# Mutating an antibody Fv against the thiamine biosynthesis protein ThiS

This site asks a binder to cover a nonpolar patch and exposed aromatic rings while accommodating nearby carboxylates and arginines, groups that are costly to remove from water. The target is the thiamine biosynthesis protein ThiS from Burkholderiales. All structures and binding effects described here are computed, and none is measured.

Target sequence: MRVIVNQIAKEVSDGSTIDDVLLLIDAKPPFAVAINYEFVPKTRHAEEVLREGDEMEVISPVTGG

Starting Fv: VH: EVQLQESGTELVKPGASVKISCKASGYTFTGYYMHWVKQRPEQGLEWIGYINPYDGYTKYNEKFKVKATLTADQSSSTAYMQLNSLTSEDSAVYFCKRSDKRSEGGDYWGQGTTLTVSS VL: DIELTQSPSSLSASLGGKVTITCKASQDVIIFLGWYQHKPGKGPRLLIHYANRLRPGIPSRFRGSGSGRDYSFSISNLEGGDIATYYCLQNFNSPTFGGGTKLEIK

Here is the predicted structure of the unmutated complex.
């Protein structure tokens, strides 16, 4: 399926969770995650299944540094 | 076209319960969170909670955690909000709102359900 | 719950002018802060999300900025159609709205 991660399209397996995509992009803590402009707490990352066309944003709380 | 059709105006007695519906059409219901918002003139807008219709996950504003119960029926593409133990403070307009995806550019709200709690 | 302190509660400005509204969160919301326009008889309209990202179709004279706990929103080149109440919204944890800012244009 196709999802958008930090504004870049990615092809991922159907049933992929937020955690699966974080691993794929080698995301490094600390970060916050949003799906379609909705914050998703870390406790949900293993359970939140992505859907076709979902927009995932991985946001660093500390910018510039 | 995306449409969110809410149930009609409700007049109910204190202490009762009401279940407000929001029927979605024109998009994949399970692909988007459904939010609920309360509007009163002097109180402005208050966010109640959302439901992920895909898996039934809910998140509530702490103020509404006991008052409201959010559910979704995938087969009818309908989200529901039940309000319990109604008081005059629950008299308001209640909106359902679909979450947004940037690629669609839509900000979709139901028409609102006016709830009046009166003896 | 995260409390949003929105200032000012009301504004009056001239056509073509500029206004600035601030929103201070009781804790860090990590740019999960949006701005809504609400006109009487209509549903609220989301203008900005992630603190500074305009939605498609929203004019660039609307701008947002900020991070952490401190956010601001501005409208340049004010038009009559901008008469509305504006709300900040945080959606980092249990979404909450600010108290609103009523904008009048004379």
């Amino acid at each position: 399926m196709r999802v958008i991660v930090n504004q870049i399209a990615k092809e991922v397996s159907d049933g992929s969770t937020i955690d699966d995509v974080l691993l794929l992009i080698d995301a490094k803590p600390p970060f916050a995650v949003a799906i379609n402009y909705e914050f998703v707490p870390k406790t949900r990352h293993a359970e939140e299944v992505l859907r076709e066309g979902d927009e995932m944003e991985v946001i660093s709380p500390v910018t510039g540094g | 076209e995306v449409q969110l059709q809410e149930s009609g105006t409700e007049l109910v007695k204190p202490g009762a319960s009401v279940k407000i519906s929001c029927k979605a059409s024109g998009y994949t219901f399970t692909g988007y969170y459904m939010h609920w918002v309360k509007q009163r003139p002097e109180q402005g807008l208050e966010w109640i909670g959302y439901i992920n219709p895909y898996d039934g996950y809910t998140k509530y504003n702490e103020k509404f955690k006991v008052k409201a119960t959010l559910t979704a029926d995938q087969s009818s593409s309908t989200a529901y909000m039940q309000l319990n133990s109604l008081t005059s403070e629950d008299s308001a307009v209640y909106f359902c709102k679909r979450s947004d995806k940037r690629s669609e550019g839509g900000d979709y709200w139901g028409q609102g359900t006016t709830l009046t709690v009166s003896s | 719950d995260i409390e949003l302190t929105q200032s000012p509660s009301s504004l009056s400005a001239s056509l073509g002018g500029k206004v600035t509204i601030t929103c201070k969160a009781s804790q860090d919301v990590i740019i999960f802060l949006g701005w809504y326009q609400h006109k009487p008889g209509k549903g609220p309209r989301l203008l900005i999300h992630y603190a500074n990202r305009l939605r498609p179709g929203i004019p660039s004279r609307f701008r947002g900025s900020g991070s952490g706990r401190d956010y601001s929103f501005s409208i340049s080149n004010l038009e009559g159609g901008d008469i509305a109440t504006y709300y900040c919204l945080q959606n980092f944890n249990s979404p909450t709205f600010g108290g609103g800012t009523k904008l009048e244009i004379k």

Numbering runs sequentially along each chain and follows no antibody scheme. Binder residues carry the prefix VH or VL, and residues without a prefix belong to the target. Each trial mutates the running best, initially the starting Fv, and is compared with it.

## Trial 1

VL I30->T/Y50->R is predicted to bind about as tightly as the start, which remains the running best. VL T30 gives up the isoleucine's contact with P61. VL Y50 lies against A34, Y37 and E57 and hydrogen-bonds to the Y37 backbone, whereas arginine forms a salt bridge with E57. The new charge pair may offset the lost packing.

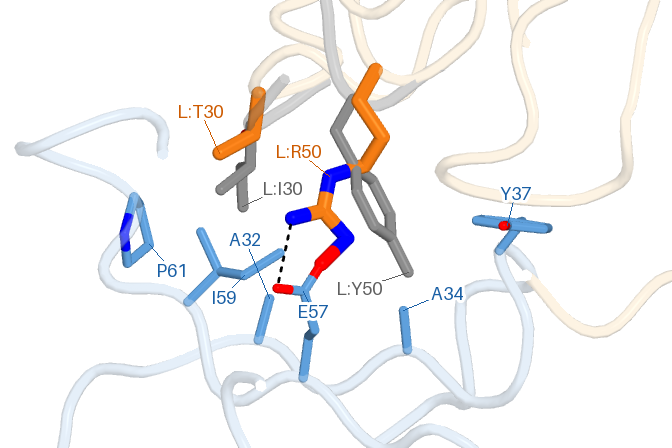
VL I30->T/Y50->R near A34, Y37, E57 and P61, with old side chains in gray, new ones in orange and target residues in blue. These views use one predicted model apiece and draw its polar contacts as dashes; some don't hold up in repeat predictions, and the text doesn't count them.

## Trial 2

With VH D55->H, the Fv is predicted to bind more weakly, and the mutation is dropped. The aspartate, in CDR-H2, forms a salt bridge with R44 despite lying near the negative E48. Losing that bridge is a plausible cause, but the variant cannot be placed reliably on the target, so its contacts are unknown.

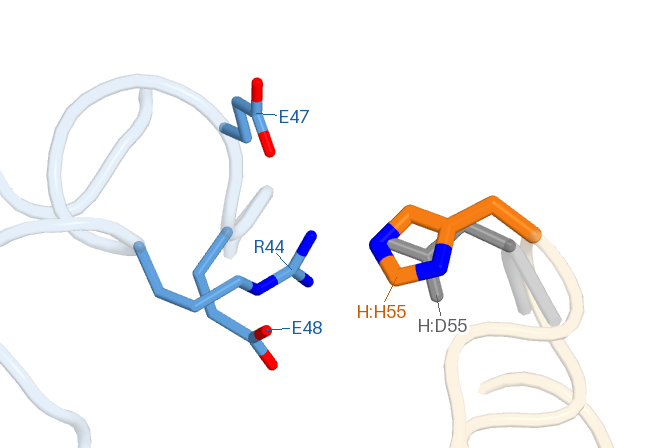
VH D55->H, overlaid on the earlier design's pose, with R44, E47 and E48.

## Trial 3

VH R102->P/VL P95->Y is predicted to bind more tightly and becomes the running best. In CDR-H3, proline gives up the arginine's main-chain hydrogen bonds to Y37 and E55 but rests against both residues and N36. In CDR-L3, tyrosine reaches from a previously unengaged position to hydrogen-bond with E38. A stiffer loop, the added donor for a carboxylate, or both could be responsible.

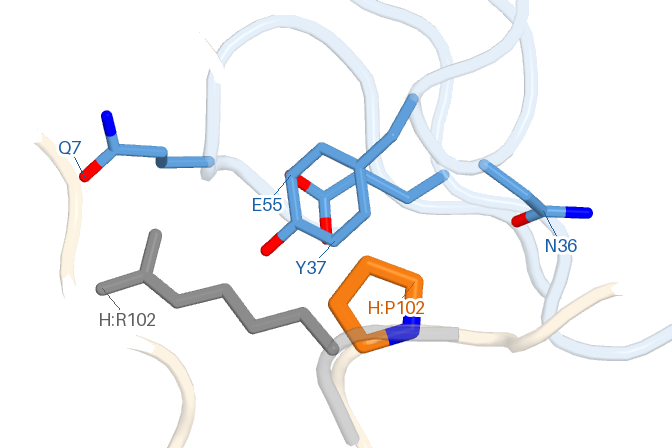
VH R102->P beside N36, Y37 and E55.

## Trial 4

Tighter binding is predicted for VH Y33->N, which is carried forward. The CDR-H1 tyrosine lies against E38 and hydrogen-bonds to E48, whereas asparagine bonds to E38 and R51. An amide both donates and accepts hydrogen bonds, which probably suits a spot between a carboxylate and an arginine. Elsewhere, VH N52 gains a bond to R51 and VH D55 no longer sits near E48, although VH K101 loses its salt bridge with D54.

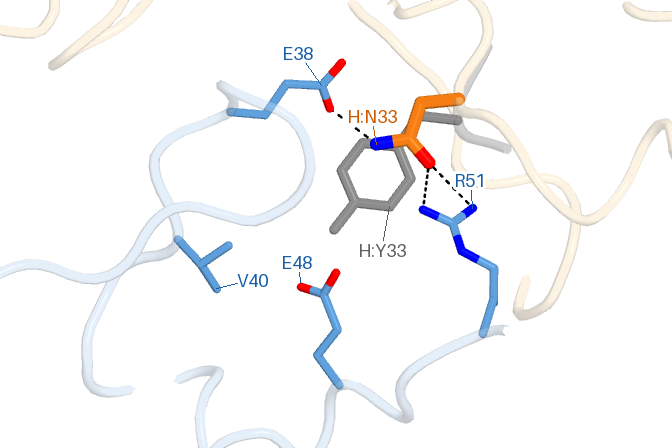
VH Y33->N among E38, V40, E48 and R51.

## Trial 5

VH N33->M/H35->N is predicted to bind much more weakly and is discarded. VH N35 preserves the histidine's hydrogen bond to E38. Methionine still touches E38 but cannot reproduce the bonds from VH N33 to E38 and R51, and VH N52 also releases R51. Disruption of this polar network is the likely cost, though neither mutation is tested alone.

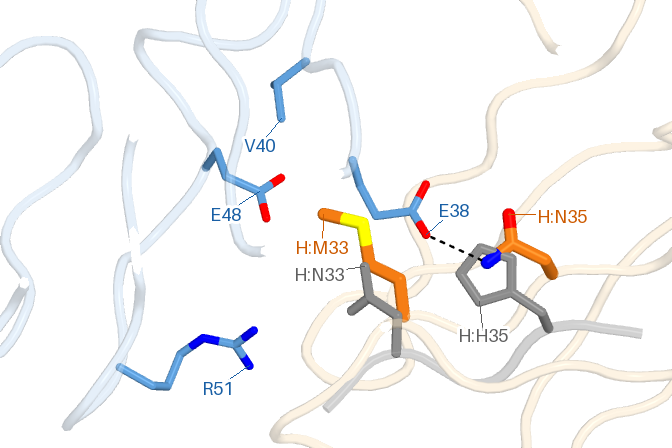
VH N33->M/H35->N with E38, V40, E48 and R51.

## Trial 6

For VH N33->Y/VL F32->Y, the prediction is much weaker binding, so the running best stands. VL Y32 keeps the ring's contacts with A34, F39 and I59, adding A32 and a hydrogen bond to the A34 backbone. VH Y33 bonds to E48 again at the expense of bonds to E38 and R51. This reversal of trial 4 probably contributes, leaving the effect of the VL hydroxyl unresolved.

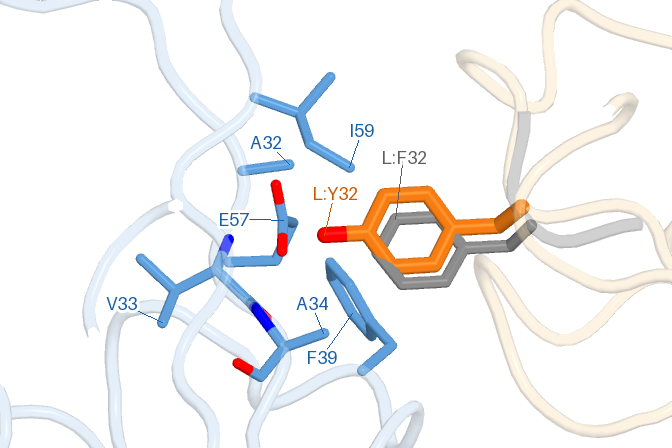
VL F32->Y near A32, A34, F39 and I59.

## Trial 7

The VH Y57->G/P102->N variant is predicted to bind much more weakly and is set aside. Glycine removes the ring that lies against R44, and neighbouring contacts also go: VH D55 loses its salt bridge, and VH Y54 leaves V49 and R51. VH N102 replaces the proline's packing against N36 and E55 with a main-chain bond to E55. The pattern suggests that CDR-H2 loosens, though either mutation may contribute.

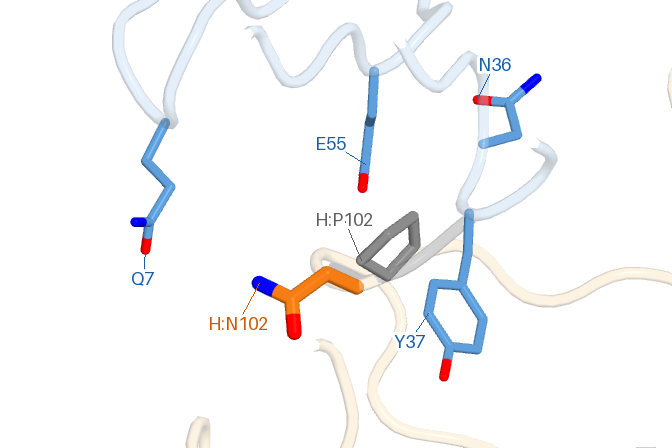
VH P102->N alongside N36, Y37 and E55.

## Trial 8

VH T30->M/G31->L/S99->Q/VL Y50->F is predicted to bind more tightly, and all four mutations are kept. VH M30 retains a main-chain bond to R51, while VH L31 turns glycine's marginal contact into packing against R51 and E52. VH S99 only grazes E38, but the longer glutamine hydrogen-bonds to N36, E38 and R51. VL F50 loses the hydroxyl's bond to the Y37 backbone yet still covers A34, Y37, E57 and I59. Fuller engagement around E38 and R51 may explain the gain, but no mutation is isolated.

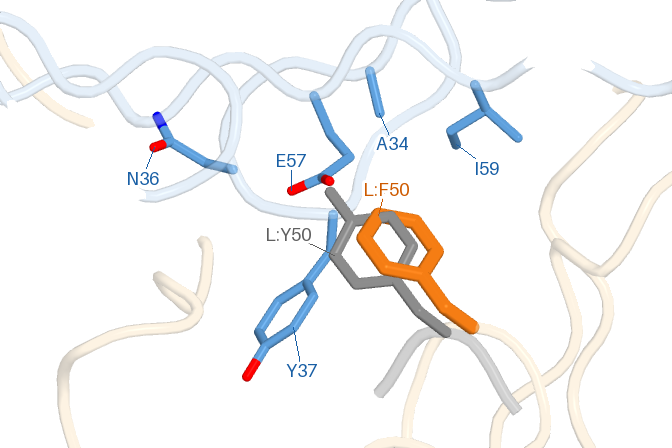
VL Y50->F with A34, Y37, E57 and I59.

## Trial 9

Much weaker binding is predicted for VH Y57->M/S103->P, which is not kept. Methionine fails to maintain the tyrosine's contact with R44, and the VH D55 salt bridge disappears again. Proline, with neither a hydroxyl nor a backbone NH, loses the serine's side-chain and main-chain bonds to E55. Both losses plausibly matter.

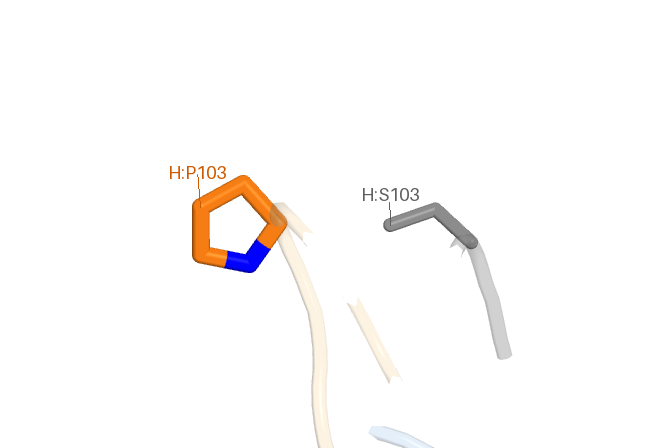
VH S103->P, with the old binder overlaid on the new pose and no target residue near enough to draw.

## Trial 10

VH D100->E/VL R55->Q leaves predicted binding essentially unchanged and is not adopted. The aspartate rests against Y37, whereas glutamate only brushes Y37 and N36. VL Q55 preserves the arginine's hydrogen bond to Y37, suggesting that this contact needs no positive charge. Some packing is lost elsewhere, including that of VL L46 with Y37, without evident net cost.

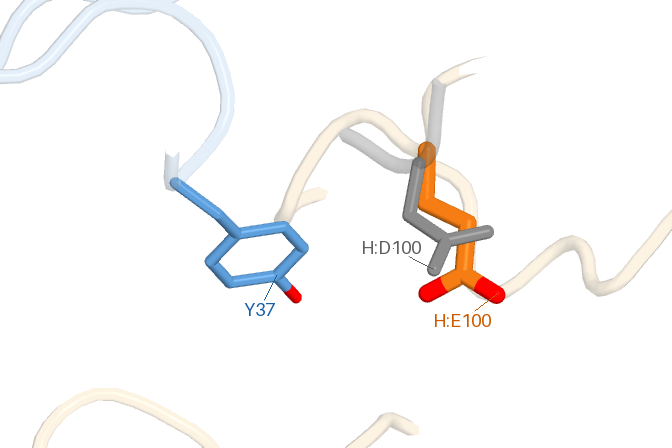
VH D100->E next to Y37.

## Trial 11

With VH N33->Y/P102->T, the Fv is predicted to bind much more weakly, and both mutations are dropped. Tyrosine again trades hydrogen bonds to E38 and R51 for bonding to E48. Threonine bonds to E55 but lacks the proline's packing against N36, Y37 and E55. The new polar contacts apparently do not repay these losses.

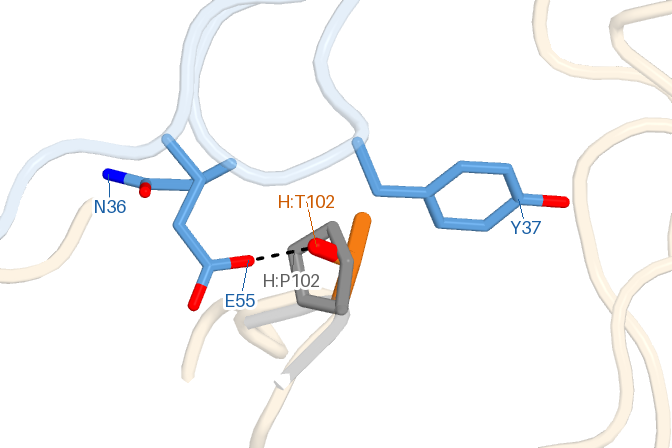
VH P102->T near N36, Y37 and E55.

## Trial 12

VH D100->E/VL N91->G is predicted to bind about as tightly as the running best, which stays in place. Glutamate gives up the aspartate's packing against Y37. Glycine loses the asparagine's hydrogen bond to the Y37 backbone and only skims F39. Neither original contact appears essential.

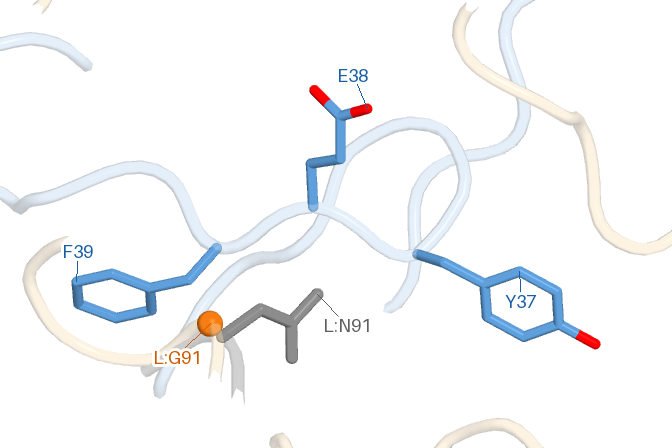
VL N91->G beside Y37, E38 and F39.

## Trial 13

The prediction for VH Y57->W/VL N91->L is weaker binding, so the pair is rejected. Tryptophan lies against R44 as tyrosine does. Leucine loses the bond to the Y37 backbone and makes only glancing contact with Y37 and F39. Since trial 12 loses that bond without net penalty, a poorer fit of the leucine or the larger ring seems more likely, but the contacts do not settle it.

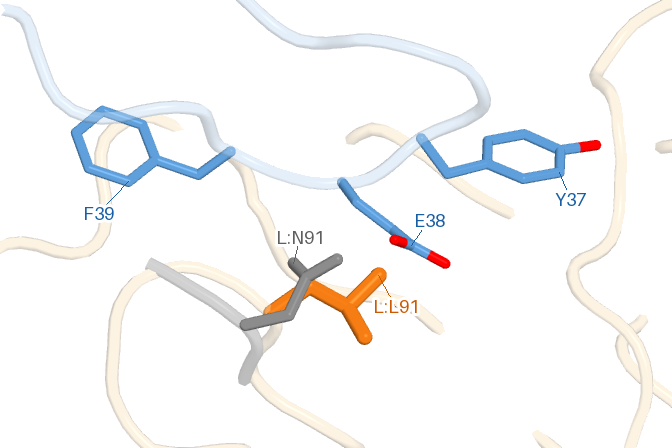
VL N91->L with Y37, E38 and F39.

## Trial 14

VH D107->T/VL N93->H is predicted to bind more tightly and becomes the running best. Neither position, in CDR-H3 and CDR-L3 respectively, touches the target consistently before or after mutation, and VH M30 loses its main-chain bond to R51. The contacts do not explain the gain. Removing a negative charge from a binder facing an acidic surface is one untested possibility.

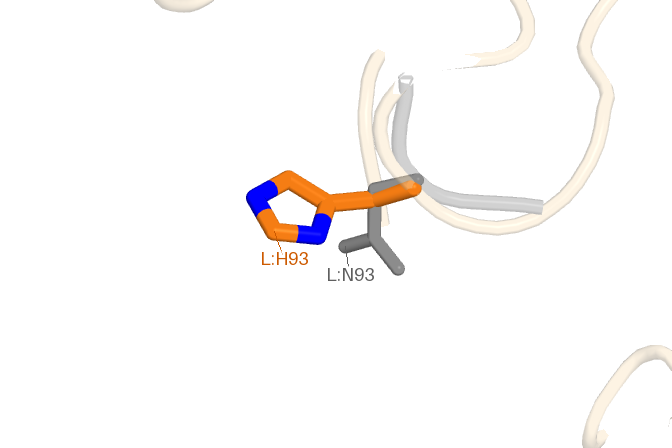
VL N93->H, with no target residue close enough to show.

## Trial 15

VH Y54->I/VL F50->I is predicted to bind much more weakly and is discarded. VH I54 keeps contact with R51 but loses V49. VL I50 abandons the whole patch of A34, Y37, E57 and I59, and VH Q99 loses its bond to N36. The short, branched VL side chain may be costly because it offers neither a ring's coverage nor the salt bridge seen in trial 1.

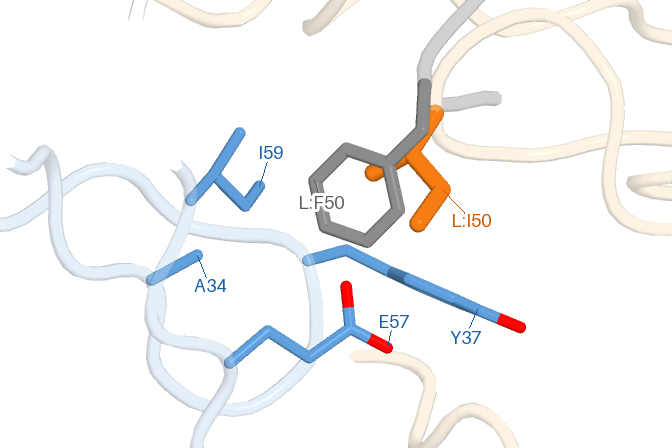
VL F50->I with A34, Y37, E57 and I59.

## Trial 16

Little change in binding is predicted for VH P53->M/Y54->N, and the running best is retained. Methionine, like proline, makes only slight contact with R51. Asparagine stays against R51 but leaves V49, and VH N52 loses its bond to R51. The V49 contact thus looks dispensable here, which tentatively points to VL I50 as the main liability in trial 15.

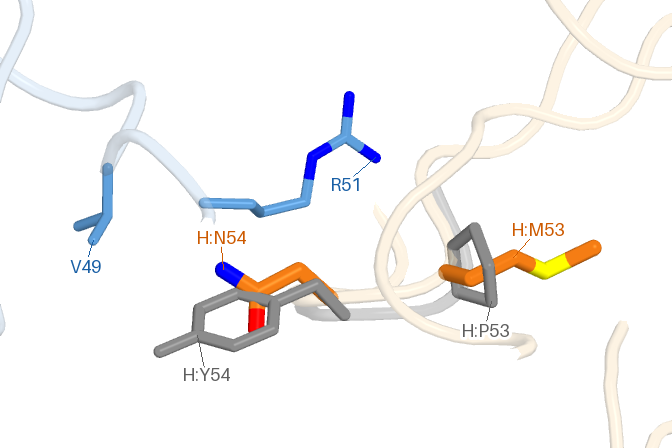
VH P53->M/Y54->N near V49 and R51.

## Trial 17

VH Y54->A/S103->E/VL H49->R/R55->S is predicted to bind much more weakly and is not carried forward. VH A54 loses V49 and scarcely reaches R51. VH E103 keeps the main-chain bond to E55 but replaces the serine's hydrogen-bonding hydroxyl with a carboxylate, which probably repels that residue. In the framework, VL R49 still touches Y37 but loses the histidine's bond to its backbone, while VL S55 leaves Y37 altogether. These effects cannot be separated.

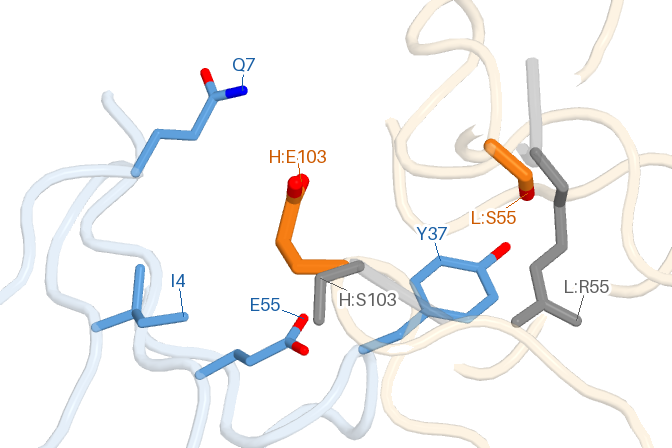
VH S103->E/VL R55->S with I4, Q7, Y37 and E55.

## The final design and what the predictions favor

The overall best is the design from trial 14, which accumulates the mutations of trials 3, 4, 8 and 14. It is predicted to bind much more tightly than the start, and its interface is modelled with confidence.

Final Fv: VH: EVQLQESGTELVKPGASVKISCKASGYTFMLYNMHWVKQRPEQGLEWIGYINPYDGYTKYNEKFKVKATLTADQSSSTAYMQLNSLTSEDSAVYFCKRQDKPSEGGTYWGQGTTLTVSS VL: DIELTQSPSSLSASLGGKVTITCKASQDVIIFLGWYQHKPGKGPRLLIHFANRLRPGIPSRFRGSGSGRDYSFSISNLEGGDIATYYCLQNFHSYTFGGGTKLEIK

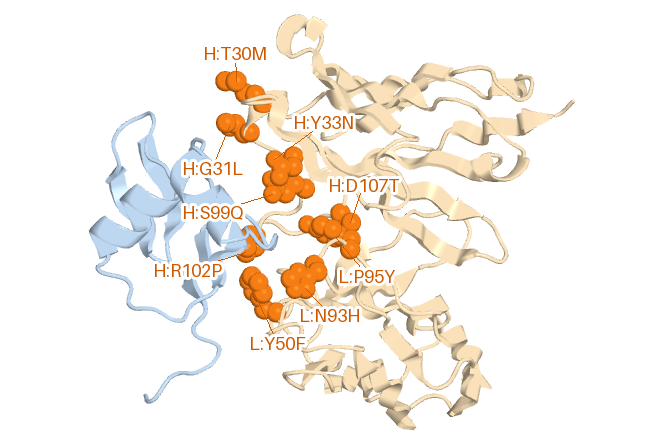
The final complex, with the target in pale blue, the binder in pale orange and side chains that differ from the start as orange spheres.

The predictions favor neutral amides that bridge E38 and R51. VH N33 has the clearest support, as the only gain from a single mutation. VH Q99 supplies similar chemistry, and VH H35 provides another partner for E38. Along N36, Y37 and E55, the favored CDR-H3 combines a compact, rigid VH P102 with a small hydrogen-bond donor, VH S103. At R44, the preferred pairing is an acid and a ring, VH D55 and VH Y57.

Over the nonpolar patch around A34 and I59, the favored design places the aromatic VL F32 and VL F50, although an arginine that reaches E57 appears tolerable at the latter position. VH 100 and VL 91 accept some substitutions.

On evidence mostly from combined mutations, the predictions argue against tyrosine or methionine at VH 33, a short branched side chain at VL 50, and a carboxylate beside E55. They also disfavor replacing VH P102 with a small polar residue, putting proline at VH 103, and depriving R44 of either its acid or its ring.